An arginine on a helix of the bacterial ribonuclease VapC marked the site for this nanobody, with tryptophans, a leucine and acidic loop residues nearby. Structures and changes in binding all came from computation, and nothing was measured.

Target sequence: MLVLADTTVLIDYLRNAPSAERLERLLVRGDVVCTTAINIEEIVRGLRSAERGVATRLVAGLVIVPLGAREGWQAGAWRSHFGARGTTLSQAHCLIAAAALSADALLATGNPKDFPMTEIVVEHWPVGR

Starting nanobody: EVQLQASGGGFVQPGGSLRLSCAASGSLSDVFAVGWFRQAPGKEREFVSAIMTGPSGRSYYADSVKGRFTISRDNSKNTVYLQMNSLRAEDTATYYCAPAVLIGDRFIPQYWGQGTQVTVSS

Co-folded model of the target and the binder:
């Protein structure tokens, strides 16, 4: 099973918070965990100096789903579709969701309300602080 | 912009088979999905089948063609194929392939090219 880990899940891992053990079990079990360049940017933007080593090792163990033209087409279609119906979705969330759909990955996130599109499987991973 | 050209149509008897081709002018990786749609005389275009171009390669079928039609892709030839088996008179239509995105449970074509005629008749 392929799991795409959203930023909230990855941050939990770096800070040994509630979802960290669940992610660790997947990695140890040899399940493929992926993410996108957007998620890496969001992590790095808030990265603490003490976290740099762990973050580097975490990212090295992840598969990066590319964000190319096809993800752009799908993300734009979602953003337009939901916008026309009164729901404003962020560019970042639509691109992350498009990567998940393109890879047929389960999207693991602490904020499932950010991913209302039913074309992907979204799994709520409670995250802590 | 990737151009998609459908070909391979023809005349066939009920129960027969045809294989349609959808050749891309550029890389298939530049579109999200390739969908096959068909239009019979006097009817609206309807969805037939689609295949995602991403890593999953997941395929989708209209209920009316499940088990009879198989969609596949050959990335080395930038071509998507529709193998149509056990053809029926109701499958008579002009068949189009188009780049598509997935909204809800429907593939939405982004633009149309020329189609290829499939005629199933005794």
């Amino acid at each position: 099973m392929l799991v795409l880990a959203d930023t909230t899940v990855l941050i939990d891992y770096l800070r040994n918070a509630p979802s960290a053990e669940r992610l660790e079990r997947l990695l140890v079990r040899g399940d493929v965990v992926c993410t996108t360049a957007i998620n890496i940017e969001e992590i790095v933007r808030g990265l603490r100096s003490a976290e740099r080593g762990v973050a580097t090792r975490l990212v090295a163990g992840l598969v990066i789903v590319p964000l190319g033209a096809r993800e752009g087409w799908q993300a734009g279609a979602w953003r337009s579709h939901f916008g026309a119906r009164g729901t404003t979705l962020s560019q970042a969330h639509c691109l992350i969701a498009a990567a998940a759909l393109s890879a047929d990955a389960l999207l693991a996130t602490g904020n499932p309300k950010d991913f209302p599109m039913t074309e992907i499987v979204v799994e709520h991973w409670p995250v802590g602080r | 912009e990737v151009q998609l050209q459908a070909s391979g149509g023809g005349f066939v008897q009920p129960g027969g088979s045809l294989r349609l081709s959808c050749a891309a002018s550029g890389s298939l990786s530049d579109v999200f999905a390739v969908g096959w749609f068909r239009q019979a005389p006097g009817k609206e275009r309807e969805f037939v089948s689609a295949i995602m171009t991403g890593p999953s390669g997941r395929s989708y079928y209209a209920d009316s063609v499940k088990g009879r039609f198989t969609i596949s892709r050959d990335n080395s030839k930038n071509t998507v194929y529709l193998q149509m088996n056990s053809l029926r008179a109701e499958d008579t239509a002009t068949y189009y392939c188009a780049p598509a995105v997935l909204i809800g449970d429907r593939f939405i074509p982004q633009y149309w090219g020329q189609g290829t005629q499939v005629t199933v008749s005794s």

Numbering runs sequentially along each chain, not by an antibody scheme. At the start, the target's R70 made hydrogen bonds with the backbone of the binder's S29 (CDR1) and T53 (CDR2), while binder F32 lay against target R70, Q74, L101 and S102. CDR2 also met the target's S102 to D104, and CDR3 covered its W73 to H81 helix and reached its E119. Each round edited the best binder so far, called the template, and was compared with it.

Round 1 tried P55->M in CDR2 and came out level in the prediction. Proline had rested on the target's S102 and A103. Methionine kept A103, reached target V65 and made a backbone hydrogen bond with S102, while binder T53 added a hydrogen bond to target R70. The new contacts may have only offset the loss of proline's rigidity, and the template was unchanged.

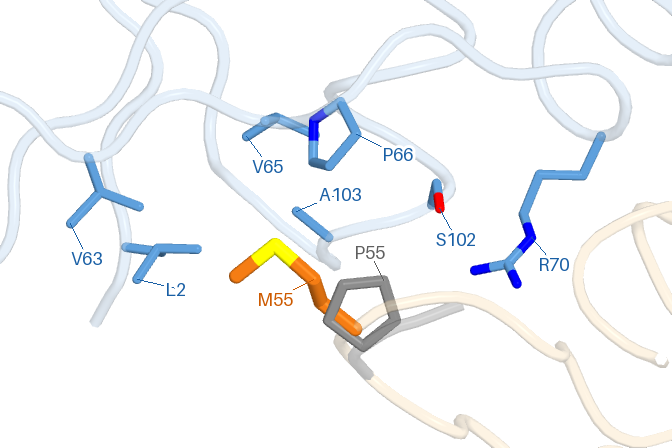
P55->M near target V65, S102 and A103, with the old side chain gray, the new one orange and target residues blue. In every panel, a dashed line is a polar contact in that particular model; the text goes by what most predictions agree on, which may be fewer bonds.

In round 2, P55->Y and S56->N, both in CDR2, came out behind in the prediction. Tyrosine lay on the target's P66 and A103, and the new hydrogen bonds of round 1 appeared again. Serine 56, however, had hydrogen-bonded to the backbone of target S102 and sat against A103 and D104, whereas asparagine only grazed them. Losing that close fit was the likelier cost, and neither edit was kept.

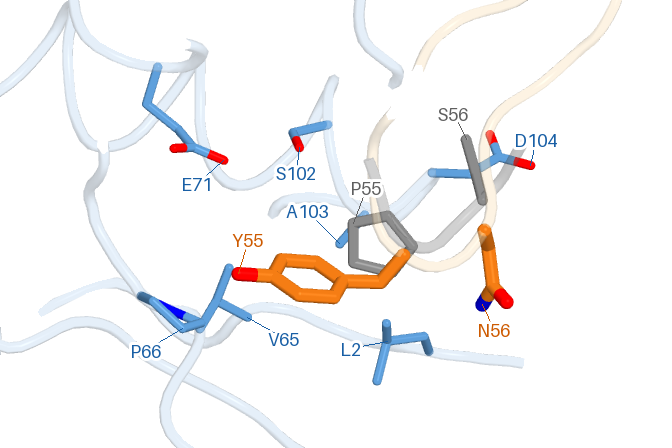
S56->N and P55->Y beside target P66, S102, A103 and D104.

Round 3 combined F32->Y (CDR1), P55->T (CDR2), G104->T and Q110->F (CDR3), and fell far behind in the prediction. The variant could not be placed reliably on the target, so its contacts were unknown. The edits added a hydroxyl to the binder's enclosed F32 ring, branched the glycine whose backbone bonded to target E119, and replaced residues lying on target S102, A103 and W73. Any of these could have been responsible, and all were dropped.

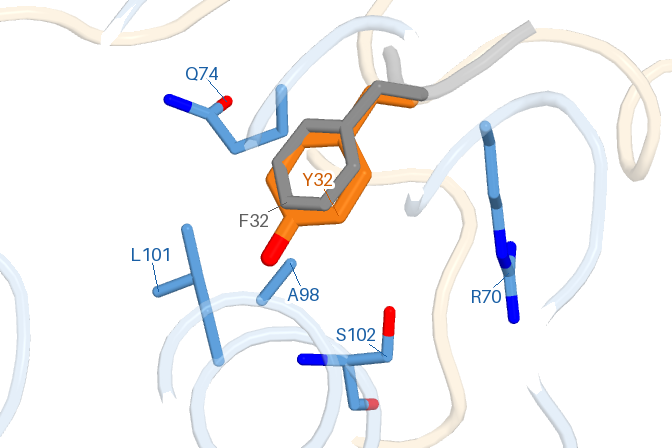
F32->Y among target R70, Q74, L101 and S102.

V31->Y in CDR1 and T53->F in CDR2 left round 4 behind in the prediction. Position 31 only brushed the target's R70, with either side chain. The backbone of binder T53 had hydrogen-bonded to that arginine, but phenylalanine hardly reached it. The bulky ring may have shifted the loop, and the template stood.

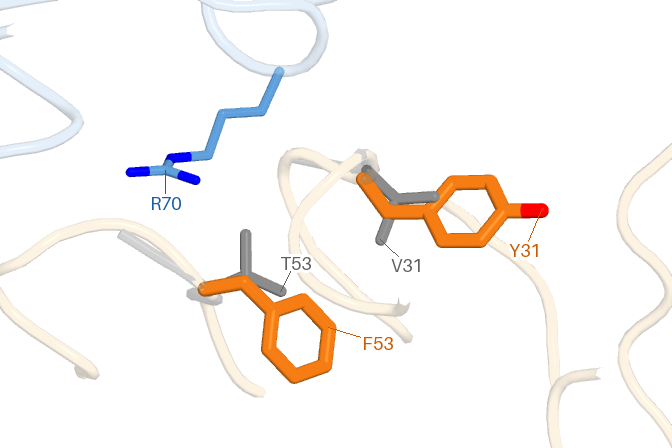
T53->F and V31->Y near target R70.

Round 5 made S29->D in CDR1 with L102->Y, I103->V and G104->A in CDR3, and came out ahead in the prediction. Aspartate kept the backbone bond to the target's R70 and added a salt bridge, a natural match for that positive charge. The CDR3 replacements kept their predecessors' partners on the target: tyrosine met Q74, L101 and E119, valine met A77, W78 and H81, and alanine bonded through its backbone to E119.

The binder's unedited D105 also gained hydrogen bonds to target T118 and, through backbone, E119, though this brought it near E119's like charge. The salt bridge and a better seated CDR3 were both plausible causes, but no edit was tested alone. All four entered the template.

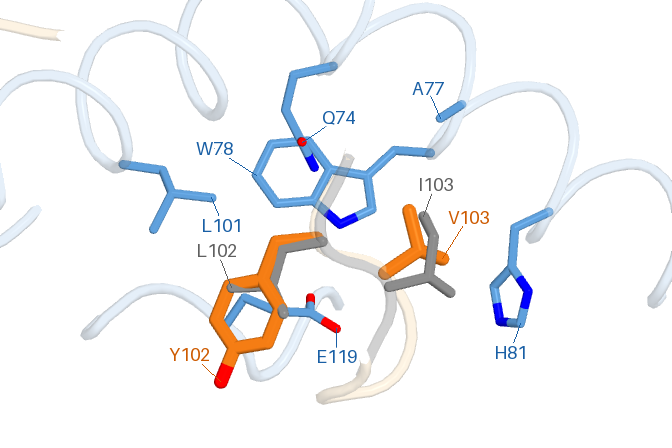
I103->V and L102->Y against target Q74, A77, W78, H81, L101 and E119.

For round 6, D29->S (CDR1), P55->R (CDR2), Y102->L and D105->G (CDR3) came out far behind in the prediction. No dependable pose emerged. The edits removed the side chains that had paired with the target's R70 and T118, and put a long, charged residue where proline had lain on its S102 and A103. Binder S29 and L102 had both been compatible with a pose at the start, so those reversions seemed an incomplete explanation. The variant was set aside.

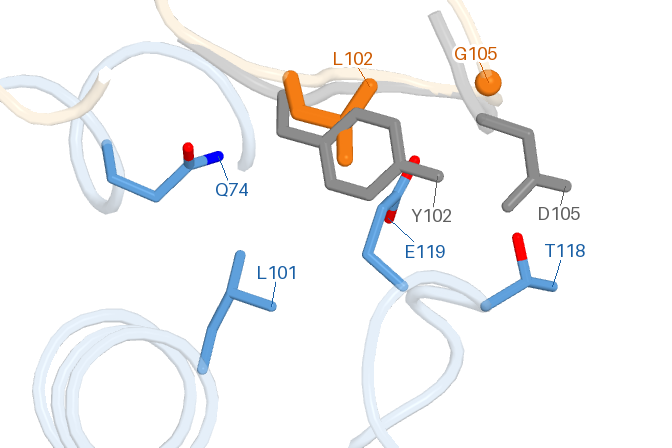
Y102->L and D105->G near target Q74, L101, T118 and E119.

The prediction put round 7, D29->S in CDR1 with A104->P in CDR3, far behind the template. Its placement was too uncertain to read contacts from. Serine could not form aspartate's salt bridge with the target's R70. Proline has no backbone NH and restricts a loop's shape, so it may have broken the bond that alanine made with target E119. Neither edit carried forward.

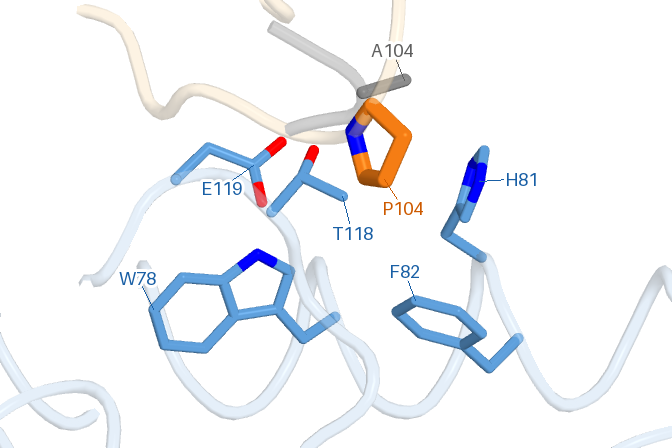
A104->P near target W78, H81, T118 and E119.

Round 8 paired F32->Y in CDR1 with V101->I in CDR3 and finished far behind in the prediction, without a trustworthy pose. In the template, binder F32 and V101 flanked the target's Q74, with the valine also against target W73 and A77. Each edit added very little bulk, which suggested that at least one of these spaces was already full, or that the hydroxyl was poorly accommodated. Both were discarded.

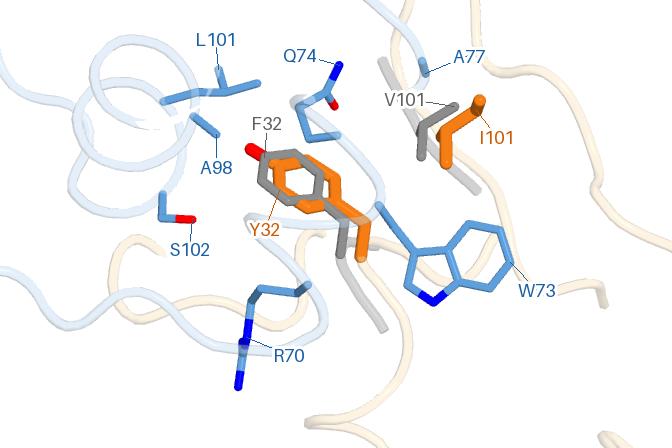
F32->Y and V101->I among target R70, W73, Q74, A77, L101 and S102.

With G54->D in CDR2 and V103->Y, A104->N and D105->V in CDR3, round 9 came out far behind in the prediction. The complex was not modelled with confidence. Glycine had sat just within reach of the target's R70 and S102, and may have been needed for the loop's turn. In CDR3, tyrosine could have crowded valine's place by target W78 and H81, while the other edits altered the stretch bonded to target T118 and E119. The template stayed.

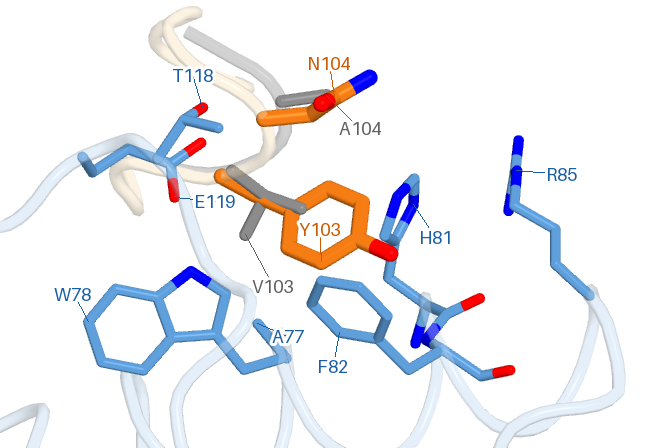
V103->Y and A104->N near target W78, H81, T118 and E119, with the variant laid onto the earlier design's pose.

Round 10 placed G54->D and R58->T in CDR2, and the pair trailed far behind in the prediction. No convincing pose was found. Threonine, short and neutral, could not replace arginine's salt bridge with the target's D104. Aspartate might have been expected to suit the nearby target R70, but it also took away glycine's backbone freedom. The effects could not be separated, and neither edit was retained.

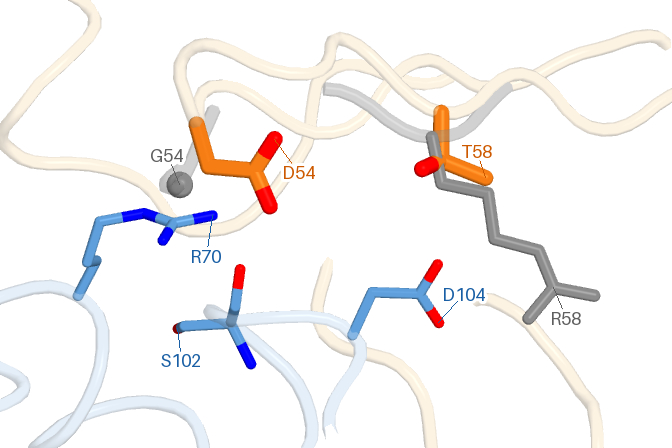
G54->D and R58->T near target R70, S102 and D104.

R106->E and Y111->R, both in CDR3, came out ahead in the prediction in round 11. Neither position had a lasting contact with the target before or after, so the contacts did not explain the gain. An effect on the loop's shape or charge distribution was possible. Both edits joined the template.

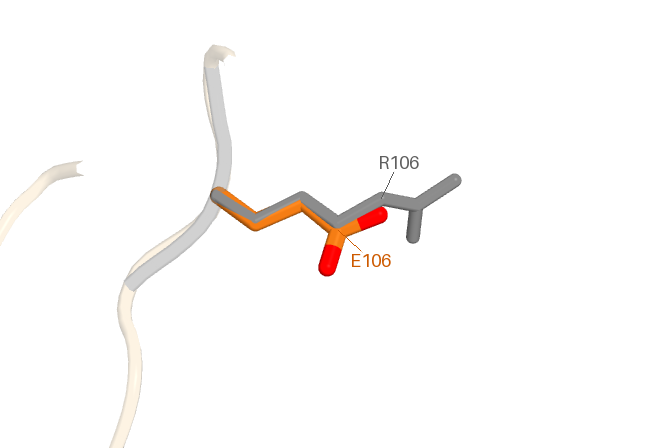
R106->E, with no target residue close enough to be drawn.

In round 12, the single edit M52->L in CDR2 came out ahead in the prediction. Both side chains lay against the target's L101. Leucine is branched and less flexible than methionine, and may have fitted that nonpolar surface more neatly. Binder D29 lost its backbone bond to target R70 but kept the salt bridge. This variant became the template.

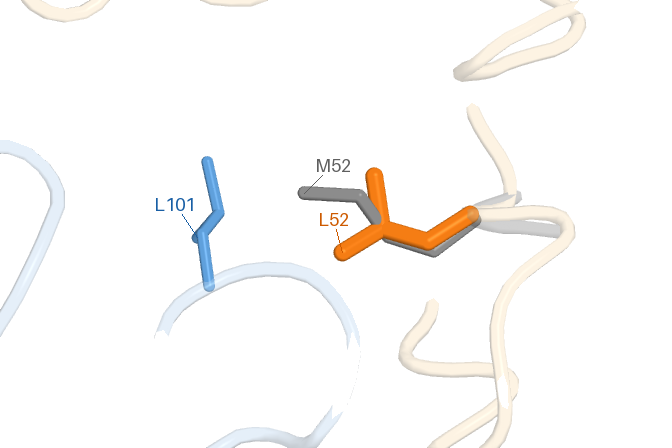
M52->L beside target L101.

Round 13 introduced F32->N in CDR1 and V101->T in CDR3, and landed far behind in the prediction. Asparagine hydrogen-bonded to the target's Q74 but gave up phenylalanine's contacts with R70, L101 and S102. Threonine, similar to valine in shape, kept target W73, Q74 and A77. Binder Y102 gained a backbone bond to target W78, while binder S56 lost its side-chain bond to target S102 and its contact with A103. Polar bonds apparently could not make up for the missing ring, though threonine's polarity may also have hurt. The edits were dropped.

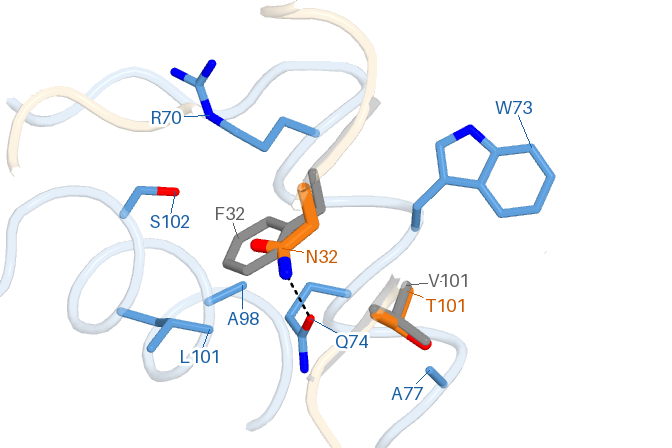
F32->N and V101->T among target R70, W73, Q74, A77, L101 and S102.

D30->Y and F32->S in CDR1, with V101->F and Y102->N in CDR3, put round 14 far behind in the prediction. The variant had no reliable pose. Binder D30 had only skirted the target's A69, R70 and W73, but F32 and Y102 had both covered target L101. Small polar replacements probably left that leucine exposed, while phenylalanine may have overfilled valine's place by target W73 and A77. The template was unchanged.

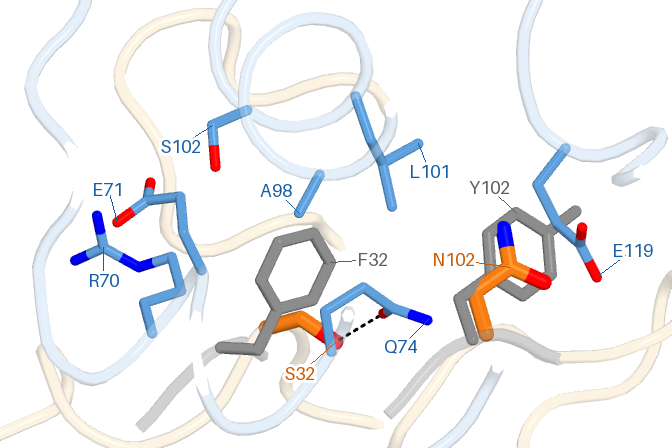
F32->S and Y102->N near target R70, Q74, L101, S102 and E119.

Round 15 tried G54->Y in CDR2 and V103->Y in CDR3, and came out far behind in the prediction. Its pose was unresolved. Large rings replaced the glycine near the target's R70 and S102 and the valine against its A77, W78 and H81. Crowding at either place would fit this result and round 9, and neither edit was kept.

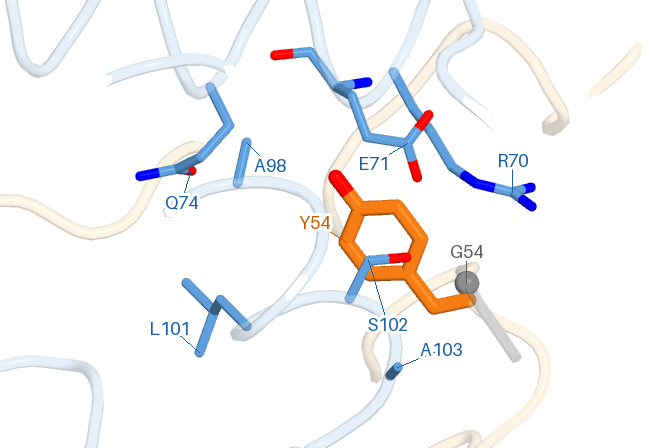
G54->Y near target R70, L101 and S102, with the variant laid onto the earlier design's pose.

The best design was the template from round 12, carrying S29->D, M52->L, L102->Y, I103->V, G104->A, R106->E and Y111->R. It came out far ahead of the start in the prediction, with a confidently modelled interface, although the binder's framework R73 lay near the like charge of target R70.

Final nanobody: EVQLQASGGGFVQPGGSLRLSCAASGSLDDVFAVGWFRQAPGKEREFVSAILTGPSGRSYYADSVKGRFTISRDNSKNTVYLQMNSLRAEDTATYYCAPAVYVADEFIPQRWGQGTQVTVSS

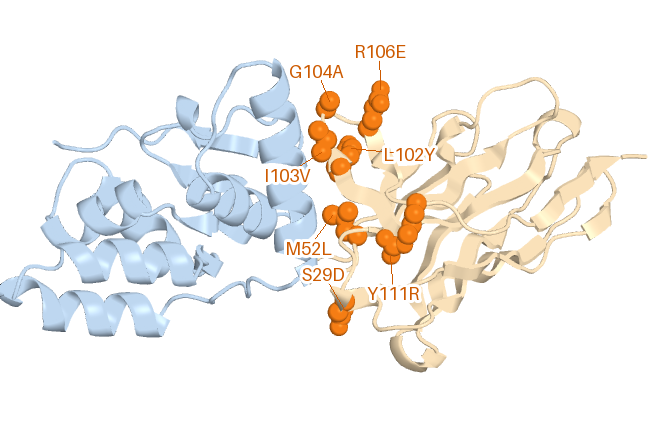
The whole final complex, with the target pale blue, the binder pale orange and the side chains that differ from the start as orange spheres.

For this target, the predictions favored a nonpolar centre with complementary charges around it. The target's L101 was covered by the binder's F32, L52 and Y102, and of these only leucine at 52 was shown to help on its own. Compact aliphatic side chains at binder 101 and 103 suited the target's W73 to H81 helix. An acid at binder 29 paired with target R70, and an arginine at binder 58 with target D104. Small residues at binder 53, 56 and 104 kept hydrogen bonds to target R70, S102 and E119 respectively, with binder D105 reaching target T118. Binder 55 accepted proline or methionine, and E106 with R111 was favored for reasons the contacts left open.

The predictions went against every variant that replaced the binder's F32, V101 or G54, put tyrosine at 103 or proline at 104, or removed D29, R58 or D105. Those edits always came with others, so they are changes to avoid on shared evidence, with no individual penalty established.